The binder covers a surface of the target made mostly of β-strands, together with an adjoining loop and the start of the chain. Small nonpolar side chains lie there among polar and charged ones. The target is a bacterial DUF7718 domain-containing protein, possibly a single domain of it, and the binder is a nanobody. All structures and binding outcomes here are computed rather than measured.

Target sequence: MEYKSYVHMLTPTDRKRYQHLREGKKISGFVVQYETKIGDKWYPVVRYDTAHGVAHKDVLNHRGLREKVMLGEMDYKEALNLADVDIRENWTSYRAQFLRRMGKSTTPP

Starting nanobody: DVQLQASGGGSVQAGGSLRLSCVASQNIRRILYLGWYRQVPGSQRERVALITNFYSEYAGSVEGRFTISRDNAKNSIYLQMNNLKPEDSAVYYCRAAGPRRYWGQGTQVTVSS

Numbering runs sequentially along each chain, not by an antibody scheme. Every replacement is in the binder and is made on the best design so far, initially the starting nanobody.

## Variant 1: R30M/Y55Q

Under R30M/Y55Q, predicted binding to the target is worse. Beforehand, binder R30 in CDR1 rests against target Y3, while binder Y55 in CDR2 lies against target R47 and R66 and hydrogen-bonds to D49. Glutamine can hydrogen-bond but lacks the broad ring that suits flat arginine side chains. The variant cannot be placed reliably on the target, so its contacts are unknown.

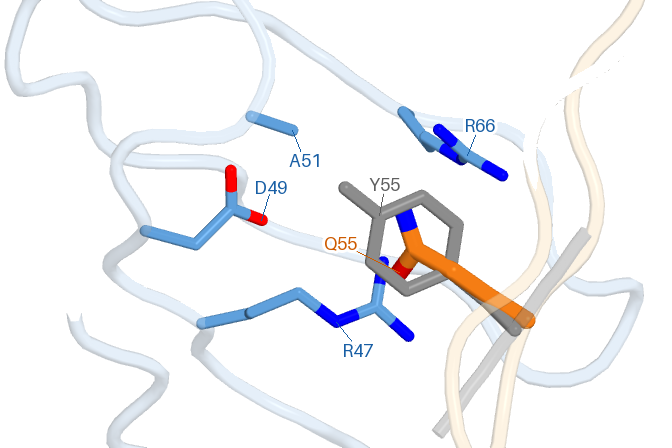
Y55Q laid onto the earlier design's pose near target R47, D49 and R66, with the old side chain gray, the new one orange and target residues blue. These views use one predicted model apiece and draw its polar contacts as dashes; only those that persist from model to model count as bonds in the text.

## Variant 2: L50A/P99A

The L50A/P99A variant is predicted to be a weaker binder than the starting design. Binder L50 in CDR2 only grazes target A51, and binder P99 in CDR3 sits against target M1 and E23. Two alanines remove nonpolar bulk and the backbone restraint of proline. No dependable complex emerges, and either change could be responsible.

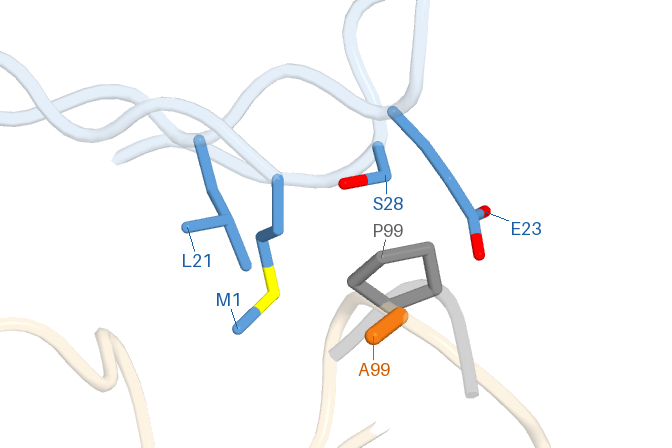
P99A beside target M1, L21, E23 and S28.

## Variant 3: N53S/E57D

Against the target, N53S/E57D is expected to perform worse than the starting design. In CDR2, binder N53 hydrogen-bonds to target Q19, and binder E57 forms a hydrogen bond with target H52 and a salt bridge with R66. Both replacements stay polar but are shorter, so they may fall short of these partners. The variant's placement is too uncertain to check.

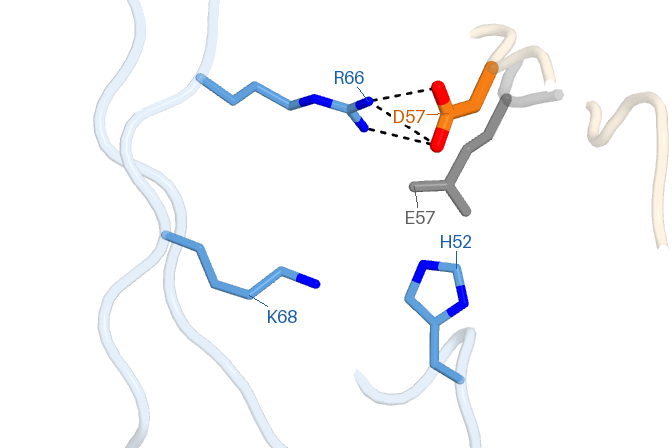
E57D near target H52, R66 and K68.

## Variant 4: L50T/S56E

Under L50T/S56E, predicted binding is about the same. Neither new CDR2 side chain makes steady contact, so the light touch on target A51 and the backbone hydrogen bond from binder S56 to target R66 disappear. The binder's framework R47 also loses its hydrogen bonds to target A51 and H52, and binder N53 stops packing against target Q19.

In exchange, binder L32 gains contact with target F30 and V31, and the backbone of binder R29 bonds to target Q19. These shifts may offset each other. The starting design stays.

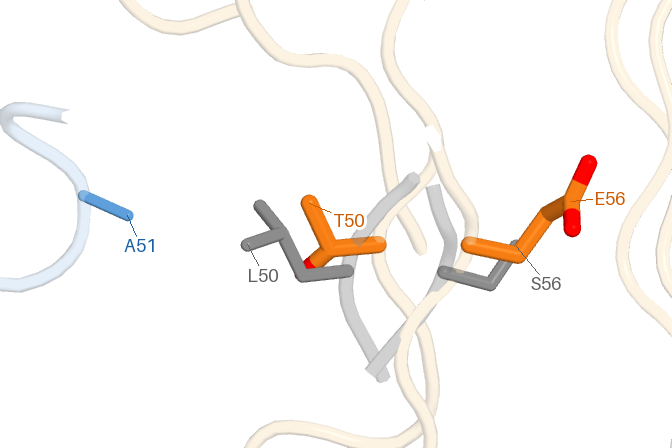
S56E and L50T, with target A51.

## Variant 5: L32N/Y55W

The L32N/Y55W variant is modelled as a weaker binder than the starting design. Binder L32 in CDR1 nestles against target Q19, L21 and G29, where polar asparagine would offer less hydrophobic contact. Tryptophan keeps binder position 55 aromatic, but it is bulkier and lacks the hydroxyl suited to target D49. With no trustworthy pose, both explanations remain inferences.

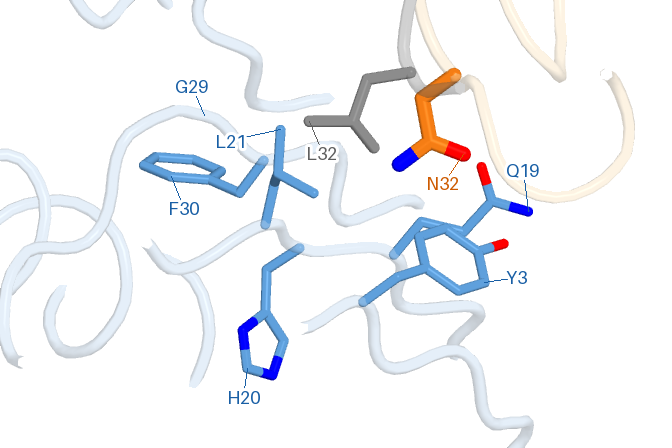
L32N laid onto the earlier design's pose, near target Q19, L21 and G29.

## Variant 6: L32Y/Y33F

Against the target, L32Y/Y33F performs worse in the prediction than the starting design. Binder Y33 in CDR1 lies against target V31, T50 and A51, hydrogen-bonding to T50 and to the backbone of F30, T50 and A51. Phenylalanine keeps the ring without the hydroxyl, while tyrosine at binder position 32 may crowd the space leucine fills. The binding arrangement is unresolved, and the two effects cannot be separated.

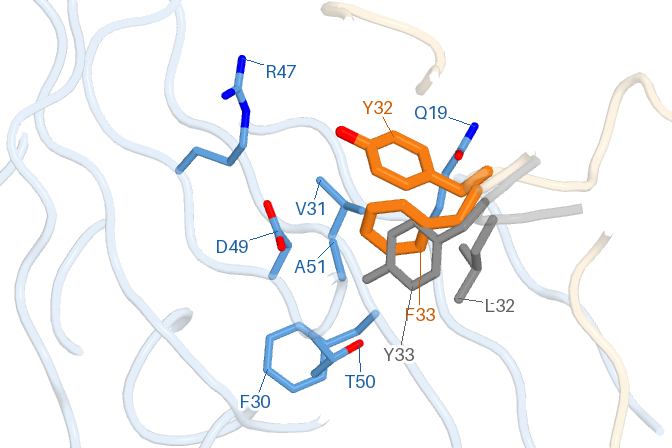
L32Y and Y33F laid onto the earlier design's pose, near target Q19, F30, V31, T50 and A51.

## Variant 7: R30M/L32R

Under R30M/L32R, computed binding is worse. Methionine could in principle still lean on target Y3, but arginine brings a long, charged side chain to the partly nonpolar patch around target L21 and G29. No reliable pose is found. Every replacement of binder L32 so far has accompanied a loss, which suggests that leucine fits well, although none was tested alone.

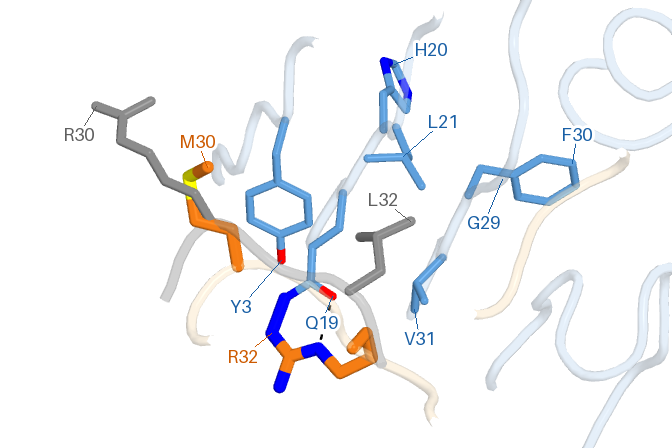
L32R and R30M near target Y3, Q19, L21 and G29.

## Variant 8: R30K/Y55Q

The R30K/Y55Q variant is predicted to bind more weakly than the starting design, again without a credible placement. Lysine preserves the positive charge beside target Y3, yet this conservative choice does not rescue Y55Q. Suspicion therefore falls on losing the binder's tyrosine next to target R47 and D49.

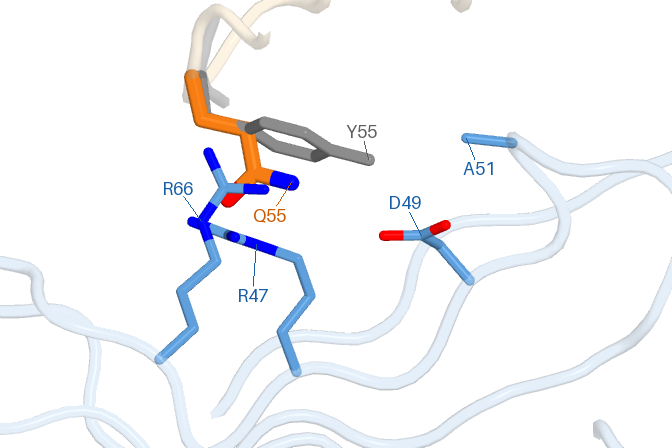
Y55Q laid onto the earlier design's pose, near target R47, D49 and R66.

## Variant 9: Y33I/E57Q

Against the target, Y33I/E57Q is expected to fare worse than the starting design. Isoleucine substitutes a branched side chain for the flat ring against target V31, T50 and A51. Glutamine keeps the reach of binder E57 but lacks the charge needed for a salt bridge with target R66. Either could matter, and the complex is too uncertain to tell.

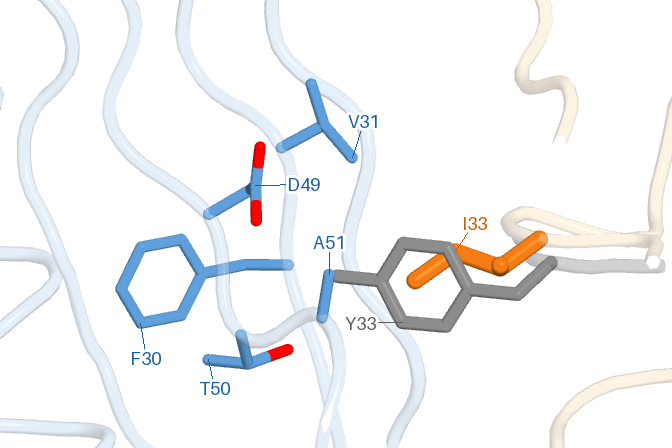
Y33I near target F30, V31, T50 and A51.

## Variant 10: R30E/G98R

Under R30E/G98R, predicted binding is better. Binder E30 rests against target Y3 as arginine did, so this contact tolerates a charge reversal. In CDR3, binder G98 had no steady contact, whereas arginine reaches far enough to brush target M1 and L21. The backbone of binder R29 gains a hydrogen bond to target Q19, while binder N53 loses its packing there.

The added reach may help, but these modest changes do not clearly explain the gain. Both replacements are carried forward.

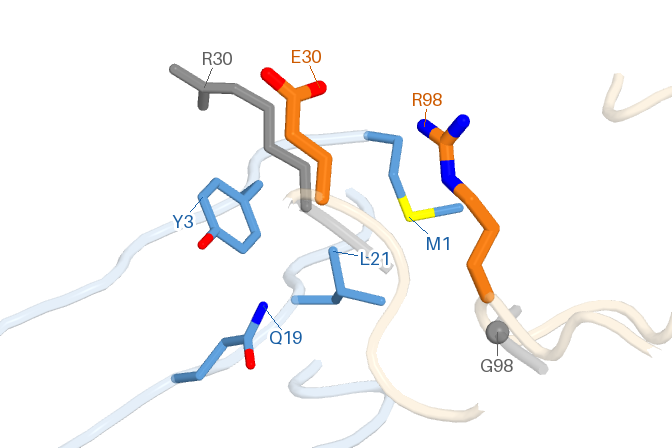
R30E and G98R near target M1, Y3, Q19 and L21.

## Variant 11: L50N/E57P

The L50N/E57P variant is predicted to be a far weaker binder than the best design so far, with no dependable pose. Proline cannot reproduce the hydrogen bond to target H52 or the salt bridge to R66, and it may distort the binder's CDR2 backbone. Asparagine also makes binder position 50 polar, although polar threonine was tolerated there alongside S56E. The loss of E57 thus seems the likelier cause.

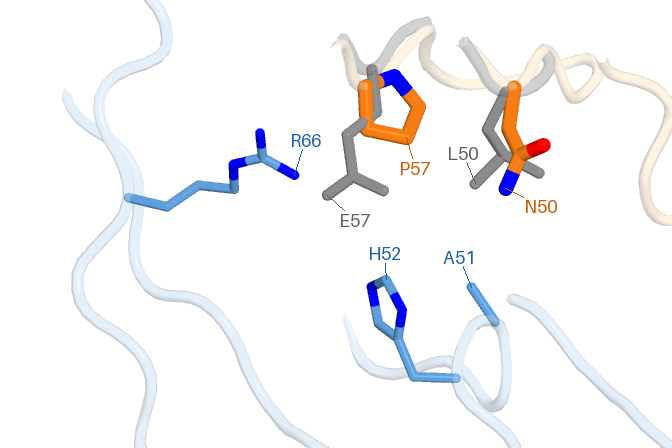
E57P and L50N laid onto the earlier design's pose, near target A51, H52 and R66.

## Variant 12: Y33F/P99G

Against the target, Y33F/P99G is predicted to perform far better than the best design so far. Binder F33 gives up the tyrosine's hydrogen bonds but still lies against target V31, T50 and A51. Binder P99 had been resting on target M1 and S28, and glycine only skims these and L21.

Elsewhere, binder R98 now presses against target L21, and binder E57 gains a salt bridge with target K68. At target Q19, binder N53 regains its packing while binder R29 loses its backbone bond.

Glycine may free CDR3 to settle, and a hydroxyl that must shed water on binding can contribute less than its hydrogen bonds suggest. Neither replacement earns the credit alone, but the result points to L32Y as the likelier problem in variant 6. Both are kept.

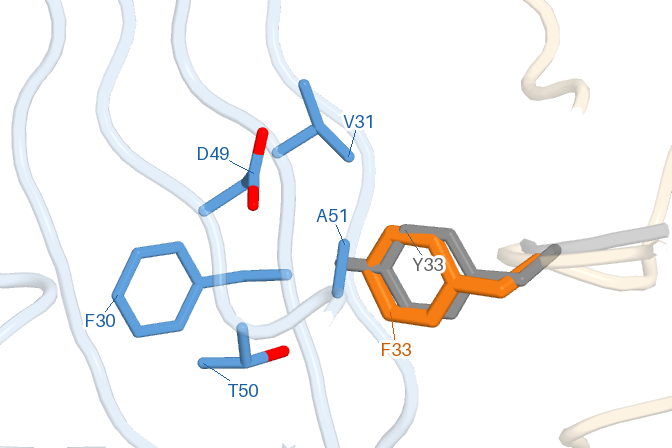
Y33F beside target F30, V31, T50 and A51.

## Variant 13: S56T/A97D

Under S56T/A97D, computed binding is better. Neither binder position 56 in CDR2 nor 97 in CDR3 makes steady contact with the target, before or after, so the contacts do not explain the gain. An effect on loop shape is possible. Both replacements join the best design so far.

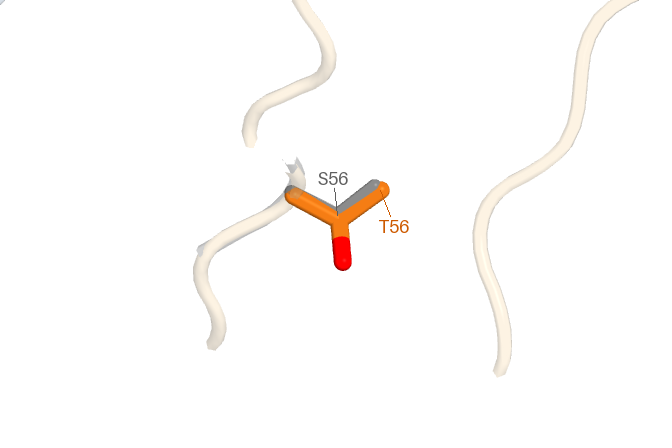
S56T, with no target residue close enough to be drawn.

## Variant 14: Y55Q/R95Y

The Y55Q/R95Y variant is expected to be a far weaker binder than the best design so far, and it cannot be positioned with confidence. Y55Q again removes the ring that meets target R47 and the hydroxyl suited to D49. Binder R95 in CDR3 only grazes target A51, though tyrosine there could disturb its neighbors. Y55Q has now accompanied a loss with every partner, strengthening the case for tyrosine at 55.

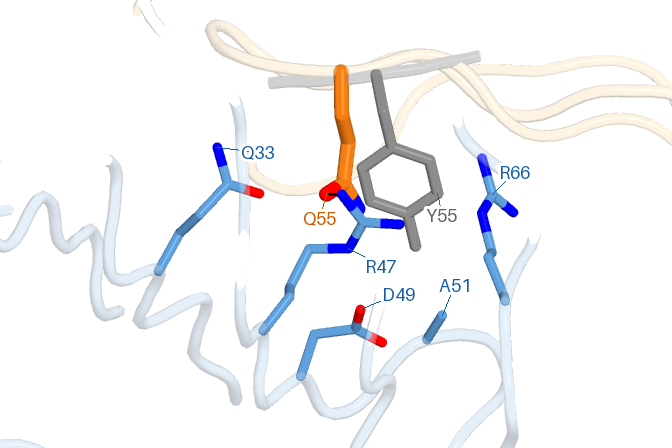
Y55Q near target Q33, R47, D49 and R66.

## Variant 15: N53A/G99R

Against the target, N53A/G99R performs far worse in the prediction than the best design so far. Binder R99 makes fuller contact than glycine, lying against target M1 and E23 and forming a salt bridge with E23. Binder A53, however, loses the hydrogen bond and packing with target Q19, merely brushing it and R17.

A new salt bridge is no guarantee of improvement. The lost asparagine may outweigh it, or CDR3 may need the freedom of glycine.

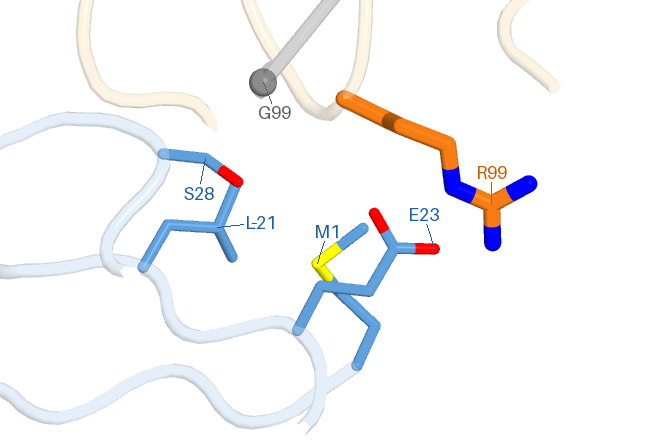
G99R near target M1, L21, E23 and S28.

## Variant 16: F33L/L50V

Under F33L/L50V, predicted binding is far worse. Binder L33 keeps contact with target A51 but no longer covers V31 and T50. Binder V50 grazes target H52 instead of A51. Binder L32 also loses its packing against target Q19, and binder R47 its hydrogen bond to target H52. Together with the Y33I variant, this suggests that position 33 needs an aromatic ring's breadth, beyond simple hydrophobicity.

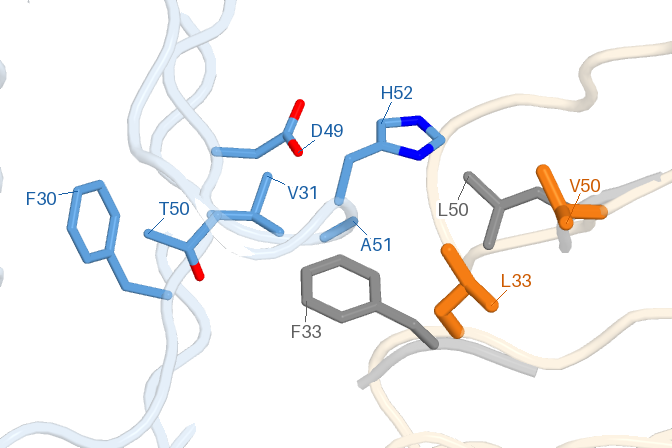
F33L and L50V near target V31, T50, A51 and H52.

## Variant 17: E57P/R98N

The E57P/R98N variant is modelled as a far weaker binder than the best design so far. Proline again removes the carboxylate that engages target H52 and R66, while asparagine is probably too short to match binder R98 against target M1 and L21. No reliable complex is available to show which matters more.

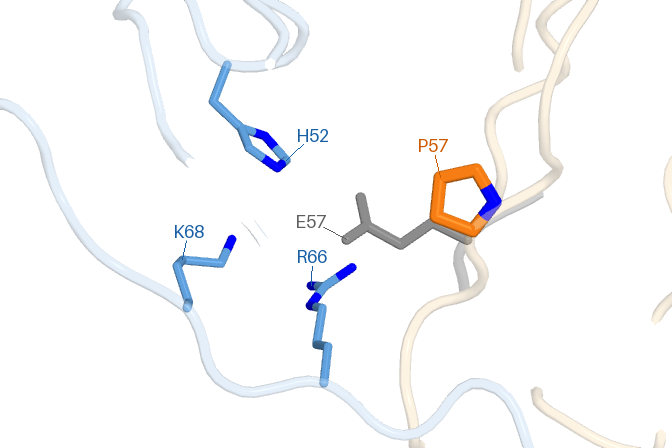
E57P near target H52, R66 and K68.

## What the target wants

The best design overall is variant 13, which carries R30E/Y33F/S56T/A97D/G98R/P99G. It has a confidently modelled interface and is predicted to bind far better than the starting nanobody.

Final nanobody: DVQLQASGGGSVQAGGSLRLSCVASQNIREILFLGWYRQVPGSQRERVALITNFYTEYAGSVEGRFTISRDNAKNSIYLQMNNLKPEDSAVYYCRADRGRRYWGQGTQVTVSS

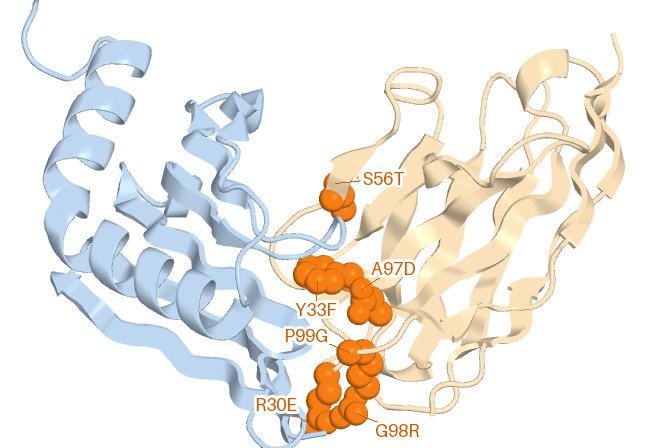
The whole final complex, with the target pale blue, the binder pale orange and side chains that differ from the start as orange spheres.

Because replacements came in pairs, individual preferences are inferences. In CDR1, the predictions favor leucine at binder position 32, against target Q19, L21, G29 and F30, and an aromatic ring at 33, against target V31, T50 and A51. That ring needs no hydroxyl. Target Y3 accepts a backbone hydrogen bond from binder R29 and packing from either arginine or glutamate at 30.

In CDR2, they favor binder N53 for target Q19, Y55 for target R47 and D49, and the reach and charge of E57 for target H52 and R66. Binder F54 covers target R17, Q19, V31 and Q33, and the binder's framework R47 engages target H52, but neither was varied. In CDR3, the favored combination is a long arginine at 98, against target M1 and L21, followed by glycine. Binder T56 and D97 are favored as a pair without steady target contact.

The predictions argue against polar or bulkier residues at binder position 32, aliphatic ones at 33, smaller ones at 53, glutamine or tryptophan at 55, and shortening or neutralizing the glutamate at 57.